# Mutating an antibody against a fungal ribosomal protein/NADH dehydrogenase domain

The surface covered by this antibody Fv centered on a helix rich in charged and polar side chains, flanked by a strand on one side and by the N-terminal loop and another helix on the other. It belonged to a ribosomal protein/NADH dehydrogenase domain-containing protein from Fungi incertae sedis. Every structure and binding outcome described here was computed, not measured.

Target sequence: MTIGRFTQQLKELRIHCSQTAAGSKGTRDFVLNQFAQIKSANPTIPILVREAQNVEARVFGRYANGVERKIVLESLDESSVAEKIRQIVETAPSRAQV

Starting antibody: VH: EVQLVQSGPELKKPGASVKVSCKASGYTYTSLSINWVRQAPGQGLEWMGWIGDGPGDSTYADDFKGRFVFSLDTSVSTAYLQISSLKAEDTAVYYCERFSNHGNWGQGTLVTVSS VL: DIQVTQSPSSLSASVGDRVTITCITSTDIKNYLNWYQQKPGKVPKLLISGAKKLQPGVPSRFSGSGSGTDFTLTISSLQPEDVATYYCLQDFVSPRTFGQGTKVEIK

Numbering is sequential along each chain. Antibody residues are marked heavy or light, and all others are the target's.

At the start, the heavy chain lay across Glu83, Lys84, Arg86, Gln87 and Glu90 of the central helix. The light chain covered the loop from Thr2 to Arg5, along with Gln37 and Ala41. Each design was made from, and compared with, the current lead, meaning the best design so far.

## Heavy D53Q, light Y32R and light F92W

Heavy D53Q with light Y32R and F92W came out far behind in the prediction. Heavy Asp53 had formed a salt bridge with Lys84, while light Tyr32 and Phe92 had rested against the N-terminal loop and Ala41. The variant could not be placed reliably, so the lost charge and the altered rings all remained suspects.

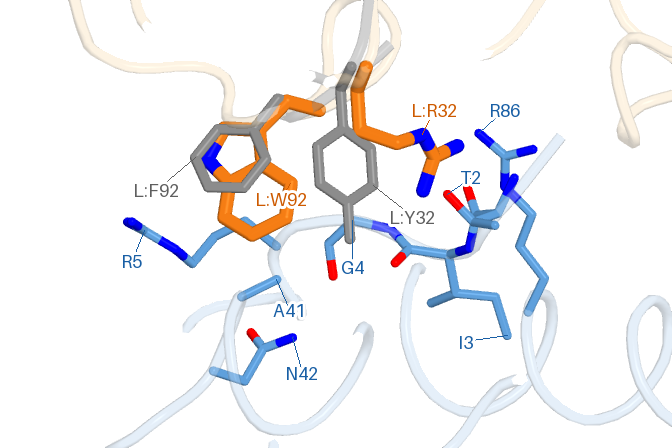
Light Y32R and F92W are overlaid on the earlier pose near target Thr2 to Arg5, with old side chains gray, new ones orange and target residues blue. In every panel, a dashed line is a polar contact in that particular model; a bond that most other predictions lack is treated as absent in the text.

## Heavy H102E and light N34L

The calculation disfavored heavy H102E with light N34L. Heavy His102 in CDR-H3 had only grazed Arg86, and light Asn34 in CDR-L1 had made no lasting contact. No dependable pose emerged, and such sparse contacts did not explain the loss.

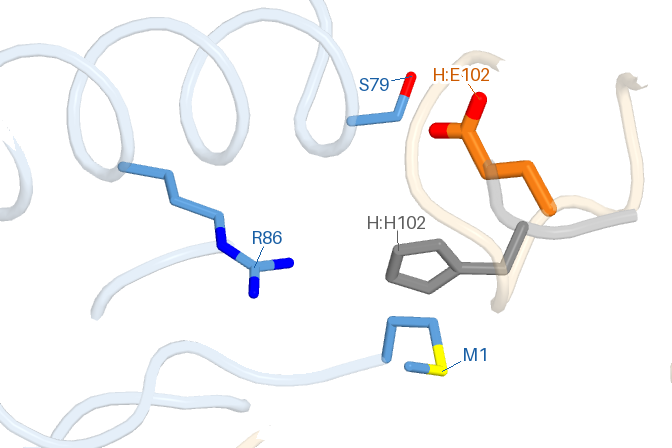
Heavy H102E is overlaid on the earlier pose near target Met1, Ser79 and Arg86.

## Heavy S31R and D57N

Computed binding fell sharply with heavy S31R and D57N. Heavy Ser31 in CDR-H1 had fitted against Glu83 and hydrogen-bonded to Lys84 and Gln87, while heavy Asp57 in CDR-H2 had bonded to target Ser94. The new arrangement was uncertain, but a long, positive arginine plausibly suited neither the space nor the neighboring lysine.

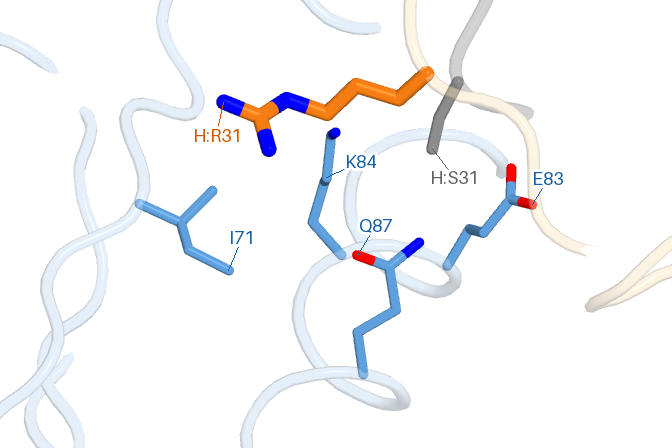
Heavy S31R is overlaid on the earlier pose near target Glu83, Lys84 and Gln87.

## Heavy S33Y and D57V

Heavy S33Y with D57V gave a much poorer predicted binder. Heavy Ser33 had hydrogen-bonded to Glu83 and Gln87, so close to the helix that a tyrosine may not have fitted. Valine also lacked the carboxylate that had reached target Ser94. The model settled on no clear pose to test either idea.

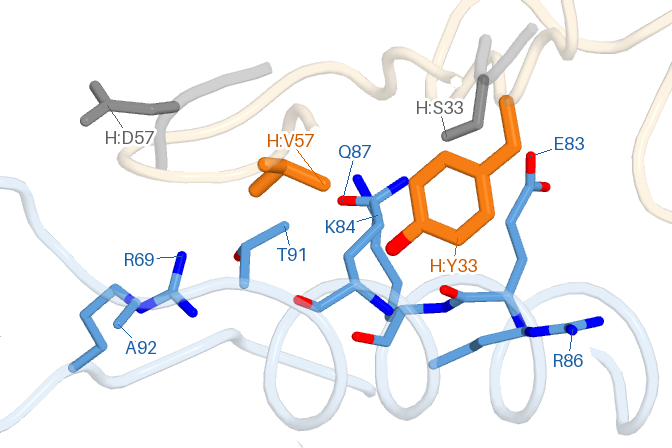
Heavy S33Y and D57V are overlaid on the earlier pose near target Glu83, Gln87 and Thr91.

## Light F92Y and R96W

With light F92Y and R96W, the antibody was far less likely to bind, by the model. In CDR-L3, light Phe92 had covered Gly4, Arg5 and Ala41, and light Arg96 had sat near the similarly charged Arg86. Added bulk may have outweighed any relief from repulsion, although the variant's placement was unresolved.

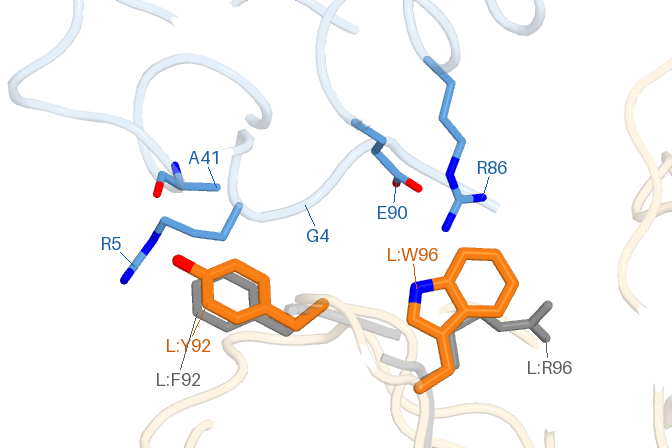
Light F92Y and R96W are overlaid on the earlier pose near target Arg5, Ala41, Arg86 and Glu90.

## Heavy D53H and D57H

Heavy D53H with D57H was strongly disfavored by the calculation. These CDR-H2 aspartates had engaged target Lys84 and Ser94, respectively. No trustworthy pose was found, but a mostly neutral histidine was probably a poor substitute in the salt bridge to Lys84.

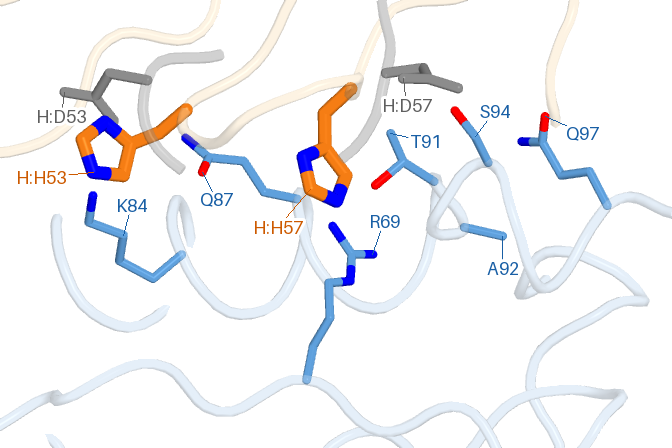
Heavy D53H and D57H are overlaid on the earlier pose near target Lys84, Gln87 and Ser94.

## Light Y32F and V93G

Light Y32F with V93G came out ahead in the prediction and replaced the starting antibody as the current lead. Without its hydroxyl, light Phe32 lost the hydrogen bond to the Ile3 backbone. It also eased away from Gln37 and Ala41 but stayed against Thr2, Ile3 and Gly4. Light Gly93 only brushed Arg5, where valine had packed. The hydroxyl thus seemed dispensable, though the thinner contacts did not explain the gain.

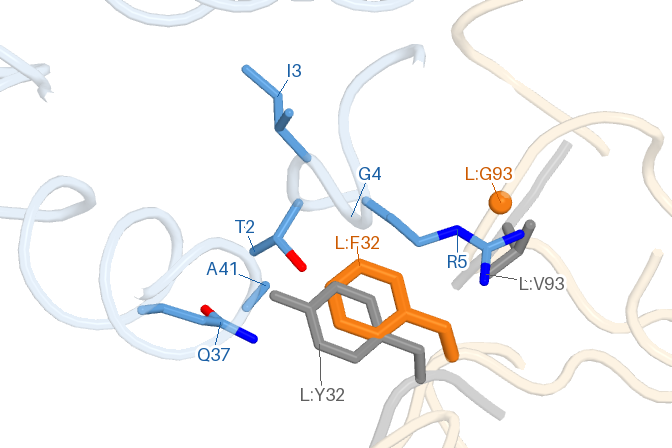
Light Y32F and V93G are shown with target Thr2 to Arg5, Gln37 and Ala41.

## Heavy F99K and light F92V

Heavy F99K and light F92V sent computed binding far down. Heavy Phe99 in CDR-H3 had leaned on Arg86, and light Phe92 on Gly4, Arg5 and Ala41. The variant had no convincing pose; lysine may have repelled Arg86, and valine was perhaps too short to replace the ring.

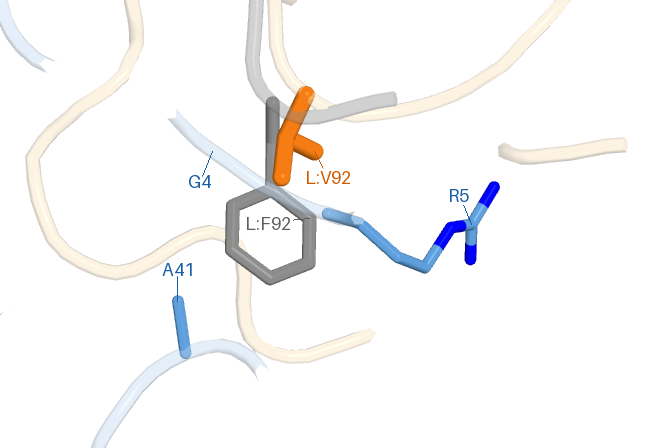
Light F92V is overlaid on the earlier pose near target Gly4, Arg5 and Ala41.

## Heavy D57A and light K30L

Heavy D57A with light K30L made a better predicted binder, and both mutations were carried forward. Heavy Ala57 exchanged the contact with target Ser94 for packing against Gln87. In CDR-L1, light Leu30 settled onto Ala41, whereas lysine had only skimmed Ser40. Elsewhere, heavy Phe99 gained a backbone hydrogen bond to Arg86, and heavy Pro55 left Ile71. Nonpolar packing at either mutated position could have supplied the benefit.

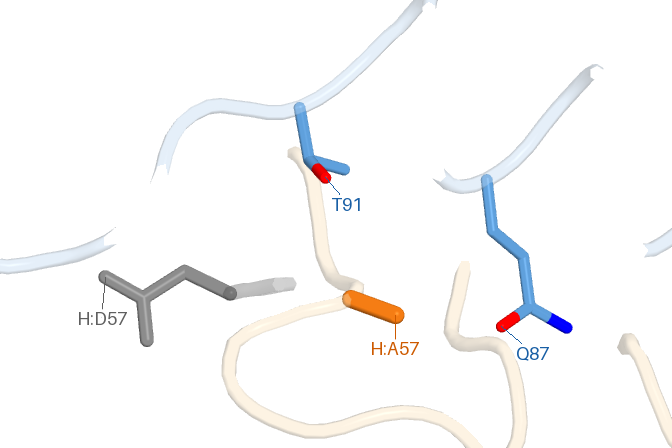
Heavy D57A is shown near target Gln87 and Thr91, with the old binder laid onto the new pose.

## Heavy T30S, G54E and S58R

Computed binding rose greatly with heavy T30S, G54E and S58R, making this design the current lead. Heavy Glu54 kept the glycine's backbone hydrogen bond to Gln87, added a salt bridge to Lys84, and packed along Ile71, Lys84 and Gln87. Heavy Ser30 bonded to Ser80 in place of the threonine's contacts with Leu76 and Lys84, while heavy position 58 stayed at the fringe of Thr91.

Heavy Ser33 and Asp53 also gained contacts with the helix, although heavy Thr59 and Phe99 lost hydrogen bonds. The glutamate looked the likeliest contributor, but it was not tested alone.

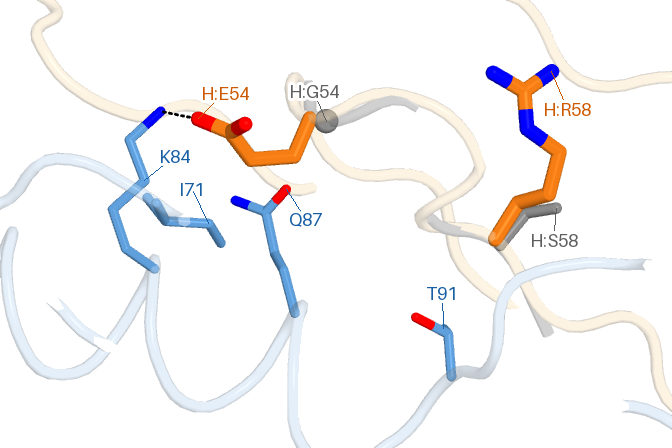
Heavy G54E and S58R are shown with target Ile71, Lys84, Gln87 and Thr91.

## Heavy Y27R and R58K

Heavy Y27R with R58K came out about level in the prediction and was not kept. Heavy position 27 lost a faint contact with Glu83, and heavy Lys58 grazed Thr91 as arginine had. Both sites seemed too peripheral to matter much, even though heavy Ser33 lost its hydrogen bond to Gln87.

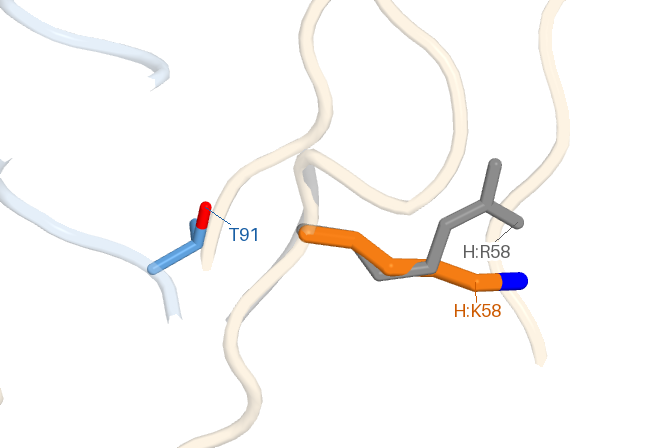
Heavy R58K is shown beside target Thr91.

## Heavy L32D, heavy G56F and light F32H

Computed binding was essentially unchanged by heavy L32D and G56F with light F32H, so the current lead stood. Heavy Phe56 spread over Arg69, Ile71, Gln87 and Ile88, where glycine had hardly reached the target. However, heavy Asp32 put a negative charge near Glu83, and light His32 retained only Thr2 among the phenylalanine's partners. Gains and losses may have canceled.

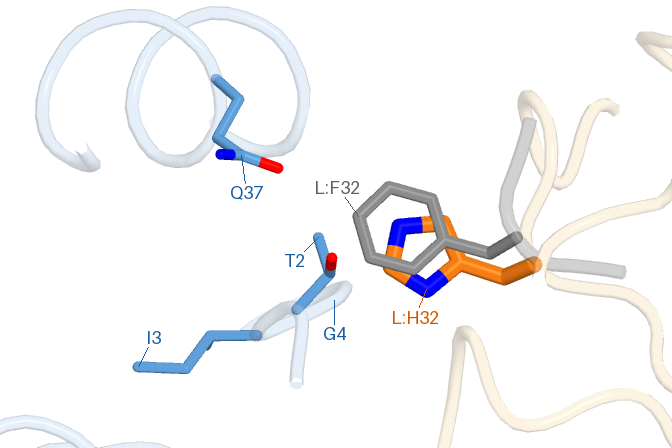
Light F32H is shown with target Thr2, Ile3, Gly4 and Gln37.

## Heavy E54G, heavy R58T and light L30G

Heavy E54G and R58T with light L30G fell far behind in the prediction. Heavy Gly54 kept the backbone bond to Gln87 but lost the packing and the Lys84 salt bridge, and light Gly30 no longer reached Ala41. Heavy Thr58 remained marginal, so the side chains removed by the glycines were the more probable cause.

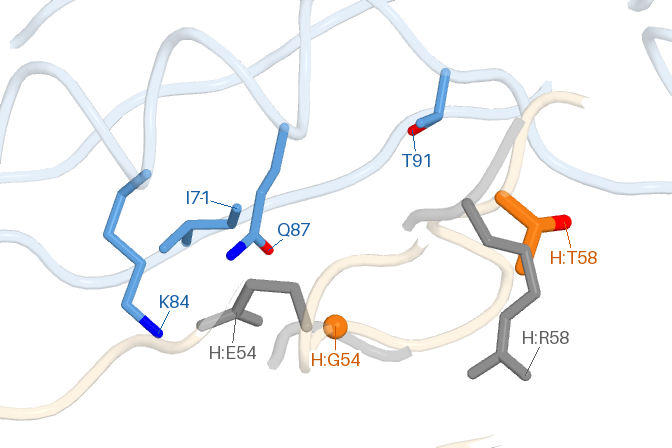
Heavy E54G and R58T are shown with target Ile71, Lys84, Gln87 and Thr91.

## Heavy E54G and A57E

The calculation heavily disfavored heavy E54G with A57E. Heavy Gly54 made only glancing contact with Lys84 and Gln87, while heavy Glu57 left Gln87 for a salt bridge with Arg69 on the strand. Net charge was unchanged, suggesting that the placement of the carboxylate mattered more than its presence in the loop.

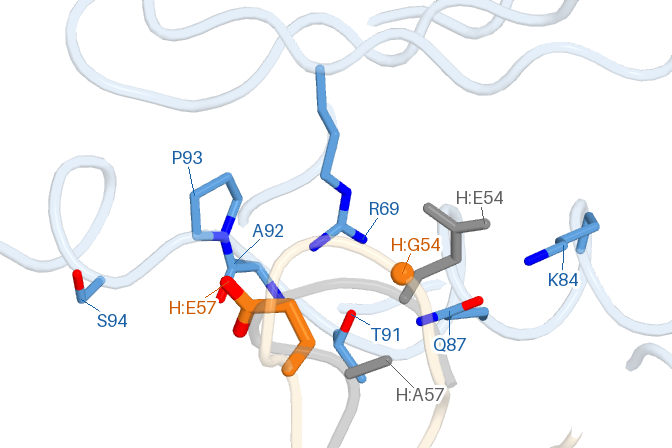
Heavy E54G and A57E are shown with target Arg69, Lys84, Gln87 and Thr91.

## Light G93E and S94W

Light G93E with S94W was much less likely to bind, by the model. Light Glu93 gained packing and a salt bridge with Arg5, but light Trp94 lost the serine's hydrogen bond to Glu90. Light Ile2 also came off Arg5, and light Phe92 off Gly4. The larger side chains may have unseated CDR-L3 at a cost the new ion pair could not repay.

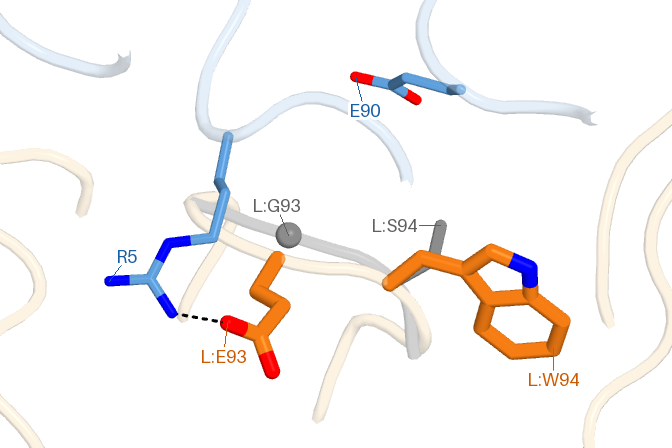
Light G93E and S94W are shown with target Arg5 and Glu90.

## Heavy S33N, heavy D53Q and light S94H

A far poorer predicted binder resulted from heavy S33N and D53Q with light S94H. Heavy Asn33 held Gln87 but lost Glu83, and heavy Gln53 kept only a backbone bond to Gln87, forfeiting the Lys84 salt bridge. Light His94 lost the bond to Glu90. Polarity alone was apparently not enough along this helix, where length and charge also seemed to count.

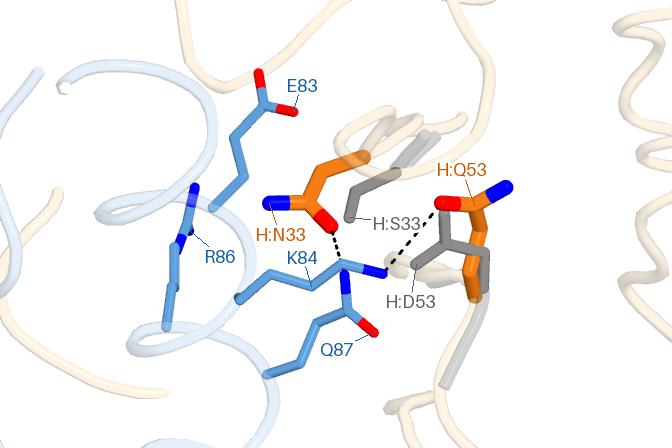
Heavy S33N and D53Q are shown with target Glu83, Lys84, Arg86 and Gln87.

## Heavy W50S, heavy F99L and light S94H

Computed binding went down with heavy W50S and F99L plus light S94H. Heavy Trp50 in CDR-H2 had covered Gln87 and Thr91, and serine reached neither. Heavy Leu99 still lay against Arg86, and this time light His94 both bonded to and packed against Glu90. The missing tryptophan was therefore the simplest explanation, though an unproven one.

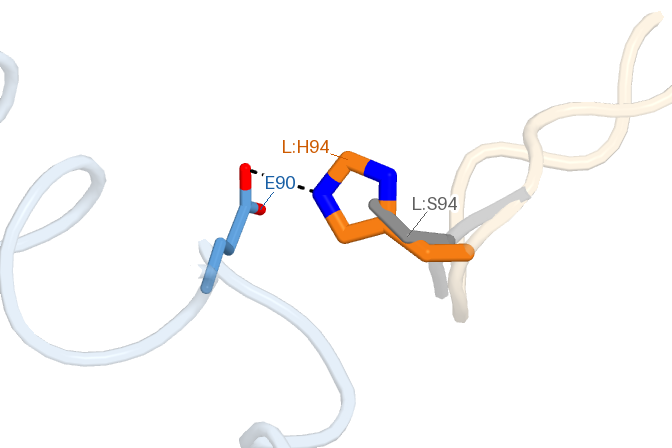
Light S94H is shown beside target Glu90.

## Heavy E54D, heavy R58Q and light L30I

Heavy E54D and R58Q with light L30I came out behind in the prediction. Heavy Asp54 kept Ile71 and the backbone bond to Gln87, but paired with Arg69 instead of Lys84 and no longer packed along the helix. Heavy Gln58 still grazed Thr91, and light Ile30 still met Ala41. This suggested that the glutamate's extra methylene was useful for reaching Lys84.

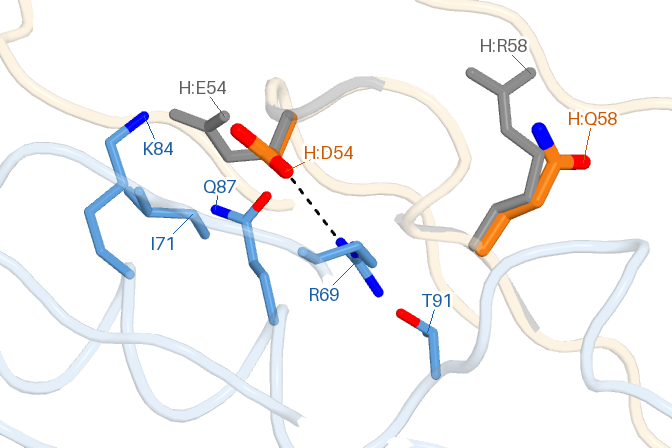
Heavy E54D and R58Q are shown with target Arg69, Ile71, Lys84, Gln87 and Thr91.

## The final design and what the target favors

The best design overall was the one produced by heavy T30S, G54E and S58R, which also carried heavy D57A and light K30L, Y32F and V93G. It was a far better predicted binder than the start, with a confidently modeled interface.

Final antibody: VH: EVQLVQSGPELKKPGASVKVSCKASGYTYSSLSINWVRQAPGQGLEWMGWIGDEPGARTYADDFKGRFVFSLDTSVSTAYLQISSLKAEDTAVYYCERFSNHGNWGQGTLVTVSS VL: DIQVTQSPSSLSASVGDRVTITCITSTDILNFLNWYQQKPGKVPKLLISGAKKLQPGVPSRFSGSGSGTDFTLTISSLQPEDVATYYCLQDFGSPRTFGQGTKVEIK

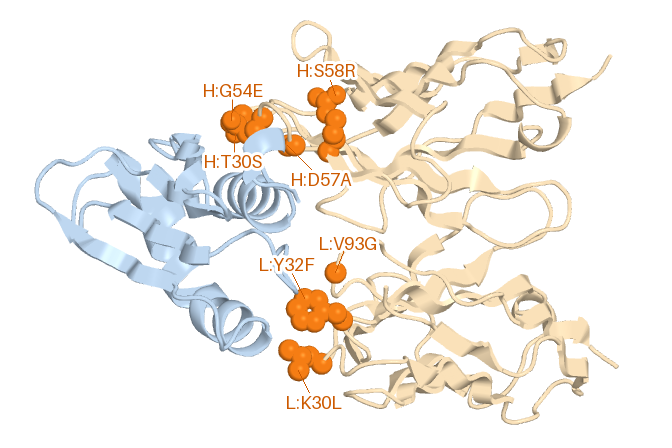
The whole final complex is shown with the target pale blue, the binder pale orange and the side chains that differ from the start as orange spheres.

Along the central helix, the predictions favored acidic side chains directed at Lys84, namely aspartate at heavy 53 and glutamate at heavy 54. They also favored small hydrogen-bonding residues, with serines at heavy 30, 31 and 33 facing Ser80, Glu83 and Gln87, and light Ser94 facing Glu90. Nonpolar packing came from heavy Trp50 and Ala57 on Gln87 and heavy Phe99 on Arg86. Light Arg96 paired with Glu90 despite lying near Arg86.

Over the N-terminal loop and Ala41, the favored surface was hydrophobic, with phenylalanines at light 32 and 92 and leucine at light 30, accompanied by glycine at light 93.

The calculations disfavored designs that enlarged heavy Ser31 or Ser33, removed an acid facing Lys84, stripped away the large packing residues or crowded CDR-L3. New salt bridges to Arg5 or Arg69 did not make up for contacts lost on the helix. Because mutations always came in groups, these preferences remained inferences about the individual positions.